# Mutating an antibody Fv against a DUF4314 domain

The target is a DUF4314 domain-containing protein from an Actinomycetes bacterium: MRDEALGNQESSPIPSKGDRIELLSPQTGVRIRGTVFYSDHIQILVKWDSGRSQSLKPAVDRYRIIE

The starting antibody Fv: VH: QVQLVQSGAEVKKPGASVKVSCKASGYTSTDPLMNWVRQAPGQGLEWMGLIFPPSGITNYAQKLQGRVTMTTDTSTSTAYMELRSLRSDDTAVYYCARHELKTRKDYWGQGTLVTVSS VL: DIQMTQSPSSLSASVGDRVTITCKASQNISDTLGWYQQKPGKAPKRLIYSASTLDSGVPSRFSGSGSGTEFTLTISNLQPEDFATYYCQQTLITPFTFGQGTKLEIK

Numbering is sequential along each chain. Nothing here has been measured; every structure and outcome is a prediction.

The site lies mostly on the target's β-strands. The light chain pairs backbone to backbone with target Ser53 and Ser55 through CDR-L3, and forms salt bridges with target Arg52 and Lys57. The heavy chain covers target Phe37 and Lys47 with CDR-H2, and reaches target Asp40 and Gln43 with CDR-H3. Each trial mutates the template, meaning the best design so far.

## 1. Light T32L

Light T32L, in CDR-L1, is predicted to improve binding and enters the template. The threonine only grazes target Ser55 and Lys57, whereas leucine rests against both, probably because its longer nonpolar side chain spans the gap. Elsewhere, the light Thr91 backbone gains a hydrogen bond to target Ser55, and heavy Lys102 loses contact with target Asp40.

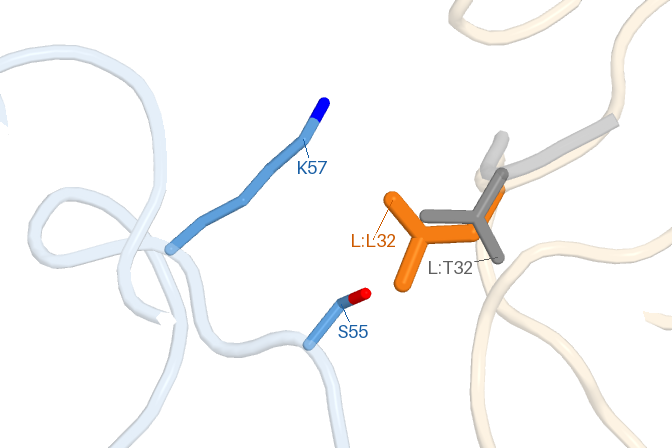
Light T32L, with the old side chain in gray, the new one in orange, and target Ser55 and Lys57 in blue. Throughout, dashed lines are the polar contacts of just the one model drawn; the description keeps to bonds found in a majority of the models.

## 2. Heavy I57M and light D31Q

With heavy I57M and light D31Q, the modelled interface deteriorates sharply, so neither is kept. In the template, heavy Ile57 lies against target Phe37, and light Asp31 pairs with target Lys57. The variant cannot be placed reliably. Neutral glutamine cannot preserve the salt bridge, and flexible methionine may fit the ring less well, but either mutation could be responsible.

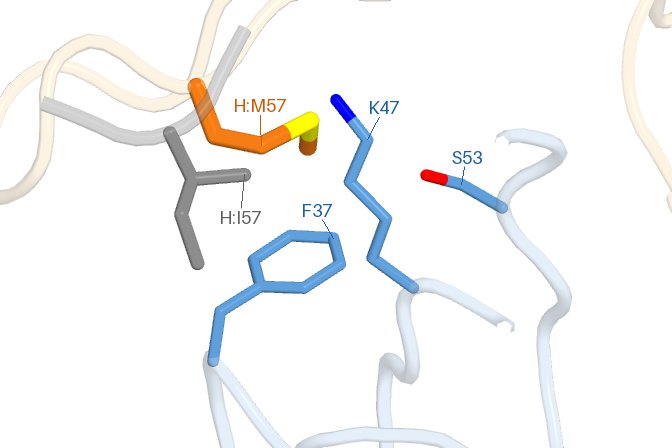
Heavy I57M with target Phe37, Lys47 and Ser53.

## 3. Light T94Y

Light T94Y is predicted to destabilize the complex severely, and the template stands. In CDR-L3, the light Thr94 backbone hydrogen-bonds to target Arg52 and Ser53, while its hydroxyl bonds to that serine's backbone. No dependable pose emerges with tyrosine, which presumably cannot put a hydroxyl so close to the paired backbones.

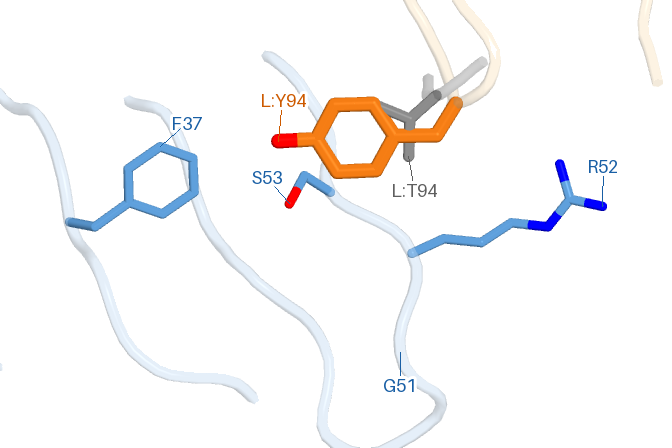
Light T94Y laid onto the template's pose, near target Phe37, Arg52 and Ser53.

## 4. Heavy D31M and light T94W

Combining heavy D31M with light T94W is predicted to impair binding greatly, and both are dropped. Heavy Asp31, in CDR-H1, only brushes target Tyr38, while light Thr94 holds the hydrogen bonds just described. Tryptophan is therefore the likelier cause, although the effects are not separated and the variant's placement is uncertain.

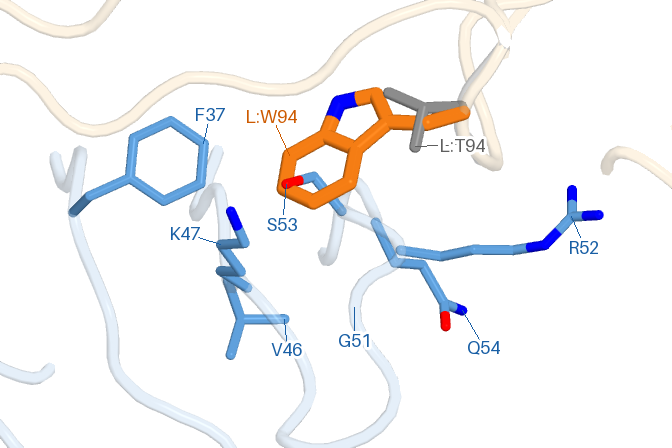
Light T94W laid onto the template's pose, near target Phe37, Lys47, Arg52 and Ser53.

## 5. Light T94E

The modelled interface deteriorates badly with light T94E, so threonine stays. Glutamate might seem a partner for target Arg52, but no convincing complex results. Its charge apparently cannot replace a short hydrogen-bond donor facing the backbone of target Ser53.

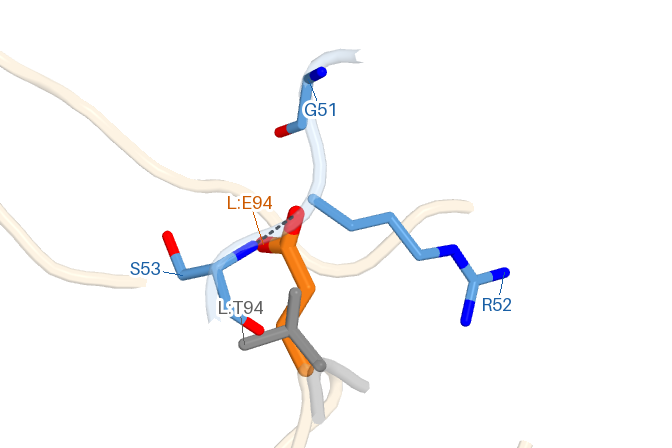
Light T94E with target Gly51, Arg52 and Ser53.

## 6. Light I93D

Light I93D is predicted to destabilize the complex strongly and is discarded. The isoleucine lies against target Arg52 and Gln54, and with aspartate the binding mode becomes uncertain. Those long target side chains probably offer a packing surface that a short carboxylate covers poorly, despite the positive charge nearby.

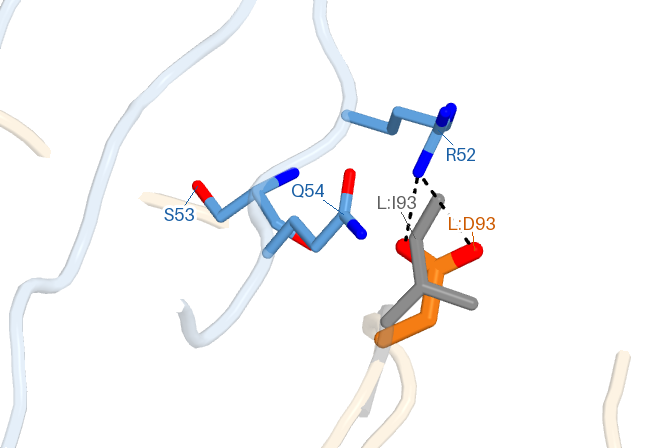
Light I93D with target Arg52, Ser53 and Gln54.

## 7. Heavy N59R

Heavy N59R, in CDR-H2, is predicted to impair binding severely, leaving the template unchanged. The asparagine hydrogen-bonds to target Ser53 and the backbone of target Gly51. Arginine yields no trustworthy pose and may simply be too long to reproduce these bonds.

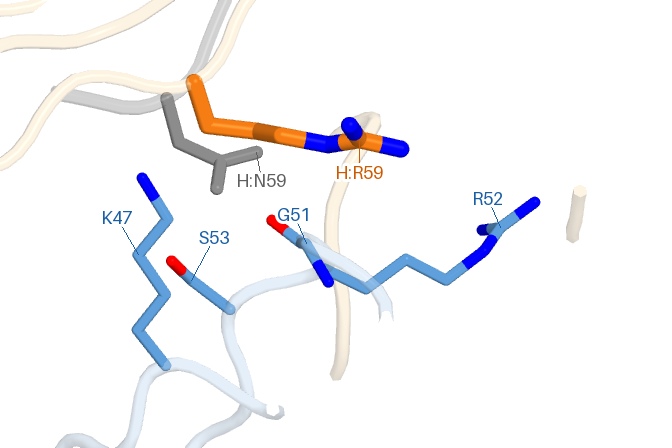
Heavy N59R with target Lys47, Gly51, Arg52 and Ser53.

## 8. Heavy L50I and L101Q

When heavy L50I accompanies heavy L101Q, the modelled interface deteriorates, and both leucines stay. Heavy Leu50 touches target Phe37, a contact that isoleucine does not sustain. In CDR-H3, heavy Gln101 hydrogen-bonds to target Gln43 where leucine packs against it. The new bond seems not to repay the lost packing, though each mutation's share is unknown.

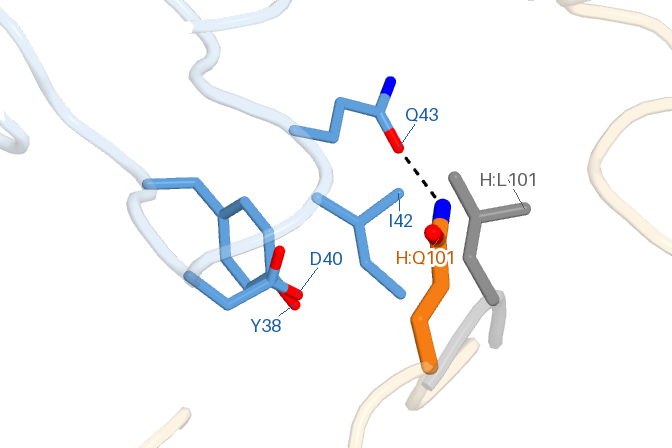
Heavy L101Q with target Tyr38, Asp40, Ile42 and Gln43.

## 9. Heavy L50W

Heavy L50W is predicted to destabilize the complex greatly and is not retained. Leucine sits against target Phe37, but the tryptophan variant finds no reliable arrangement. Together with the preceding trial, this suggests that shape matters here beyond hydrophobicity alone.

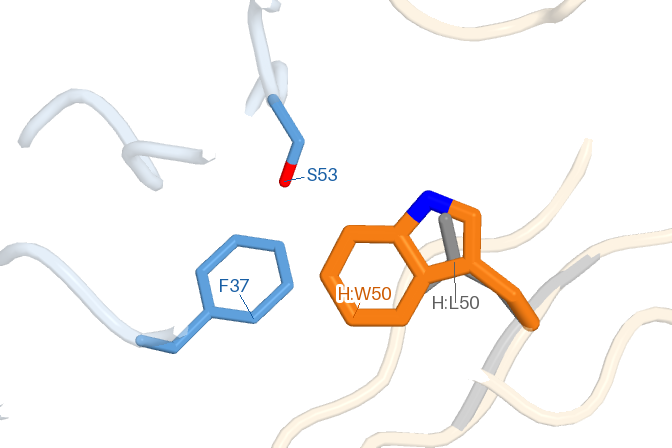
Heavy L50W laid onto the template's pose, near target Phe37 and Ser53.

## 10. Light T94I

With light T94I, the modelled interface deteriorates steeply, and the template keeps threonine. Isoleucine shares threonine's β-branching but is larger and lacks the hydroxyl that bonds to the backbone of target Ser53. Its pose is unresolved, which again suggests a need for a small hydroxyl-bearing side chain.

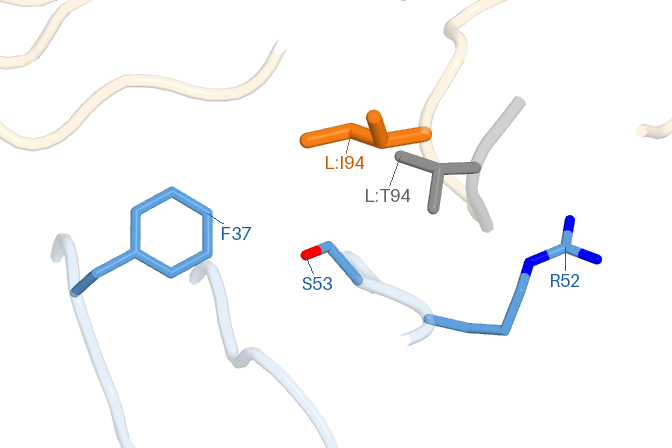
Light T94I with target Phe37, Arg52 and Ser53.

## 11. Heavy H99L

Heavy H99L is predicted to stabilize the complex and joins the template. Neither residue at this CDR-H3 position touches the target consistently, and light Ile93 loses its packing against target Gln54. The contacts do not explain the gain; an effect on loop shape is one possibility.

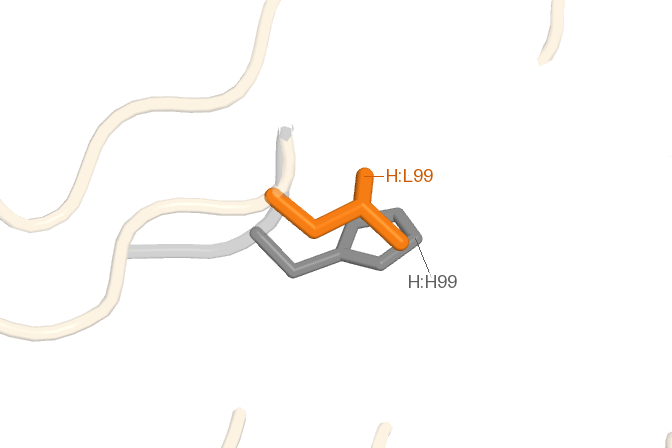
Heavy H99L, with no target residue close enough to draw.

## 12. Heavy L33K

Heavy L33K, in CDR-H1, is predicted to impair binding and is set aside. Leucine only skims target Phe37 and Leu45, whereas lysine packs against the latter and hydrogen-bonds to target Gln43. Light Leu32 and Ile93 also regain packing with target Lys57 and Gln54, respectively. However, heavy Asp31 loses a salt bridge that the template makes to target Lys17. That loss, plus a charge beside hydrophobic residues, may outweigh the added contacts.

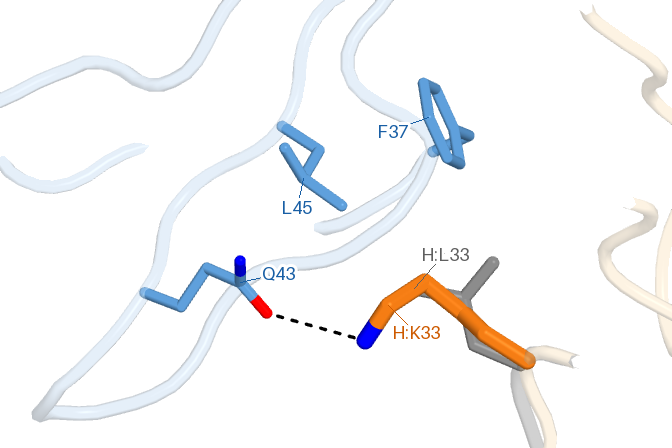
Heavy L33K with target Phe37, Gln43 and Leu45.

## 13. Heavy I57T and D106E

The modelled interface improves with heavy I57T and D106E, and both pass into the template. Heavy Thr57 keeps isoleucine's contact with target Phe37 and adds target Lys47, so a smaller, partly polar residue may suit this border between ring and charge. Heavy position 106 has no lasting target contact before or after. Meanwhile, heavy Leu101 shifts from target Gln43 to Tyr38 and Leu45, and light Leu32 regains target Lys57. Neither mutation can be credited alone.

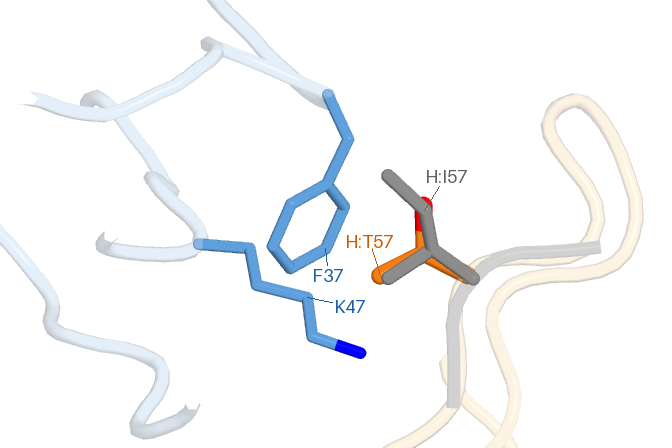
Heavy I57T with target Phe37 and Lys47.

## 14. Heavy L101Y

Heavy L101Y is predicted to destabilize the complex, so leucine remains. Tyrosine keeps contact with target Tyr38 but exchanges target Leu45 for Asp40. Heavy Leu33, Leu50 and Arg104 gain packing with target Leu45, Phe37 and Ile42, respectively, while heavy Asp31 leaves target Tyr38 and light Leu92 leaves target Gln54. A compact aliphatic side chain may fit this hydrophobic patch better, though the wider rearrangement obscures the cause.

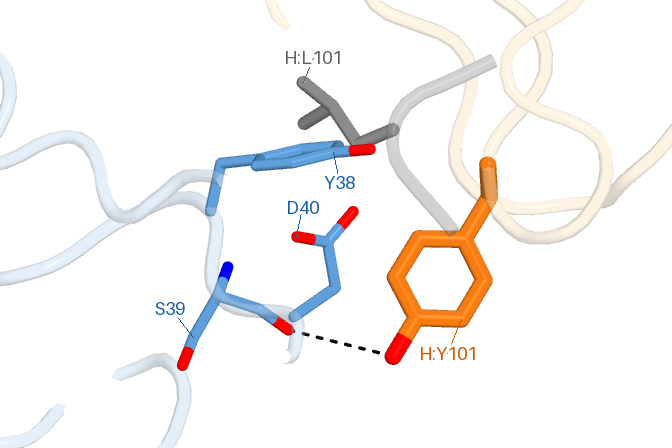
Heavy L101Y, with the template laid onto the new pose, near target Tyr38, Ser39 and Asp40.

## 15. Heavy S55K and light I93H

Together, heavy S55K and light I93H are predicted to impair binding, and neither is adopted. Heavy Lys55 leans on target Phe37, which serine hardly reaches, and light His93 meets target Arg52 and Gln54 just as isoleucine does. These contacts leave the decline unexplained.

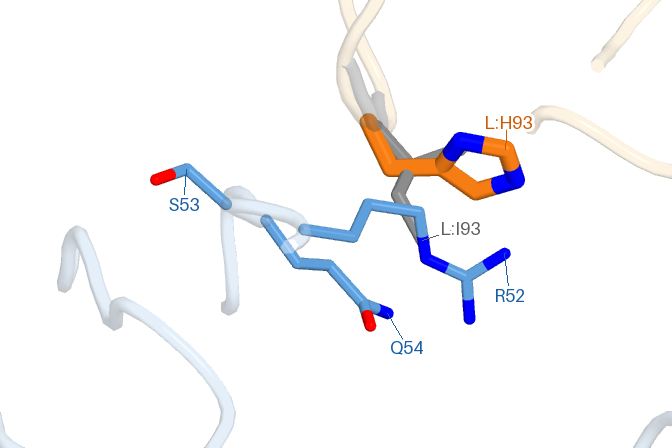
Light I93H with target Arg52, Ser53 and Gln54.

## The final design and what the target wants

The best design carries light T32L with heavy I57T, H99L and D106E, which together are predicted to improve binding greatly over the start. Its interface is modelled with confidence.

Its sequence is: VH: QVQLVQSGAEVKKPGASVKVSCKASGYTSTDPLMNWVRQAPGQGLEWMGLIFPPSGTTNYAQKLQGRVTMTTDTSTSTAYMELRSLRSDDTAVYYCARLELKTRKEYWGQGTLVTVSS VL: DIQMTQSPSSLSASVGDRVTITCKASQNISDLLGWYQQKPGKAPKRLIYSASTLDSGVPSRFSGSGSGTEFTLTISNLQPEDFATYYCQQTLITPFTFGQGTKLEIK

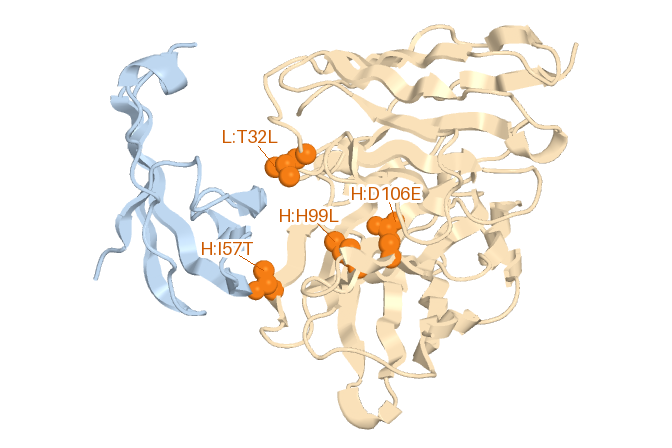
The final complex, with the target in pale blue, the binder in pale orange and the mutated side chains as orange spheres.

The predictions favor keeping the backbones of light Leu92 and Thr94 paired with target Ser55 and Ser53. They prefer short hydrogen-bonding side chains around target Ser53, as light Thr94 and heavy Asn59 provide, with aliphatic packing from light Ile93 and Leu32 alongside.

Over target Phe37, Tyr38 and Leu45, the favored design places aromatic heavy Phe52, small heavy Thr57 and aliphatic heavy Leu101, and retains heavy Leu50. Salt bridges complete the site: heavy Asp31 and Arg104 meet target Lys17 and Asp40, and light Asp1 and Asp31 meet target Arg52 and Lys57, although none is tested alone.

The predictions disfavor replacing light Thr94, putting large aromatics at heavy 50 or 101, and introducing lysine at heavy 33, arginine at heavy 59 or aspartate at light 93. On this surface, they favor preserving close fit and existing hydrogen bonds over merely adding contacts or opposite charges.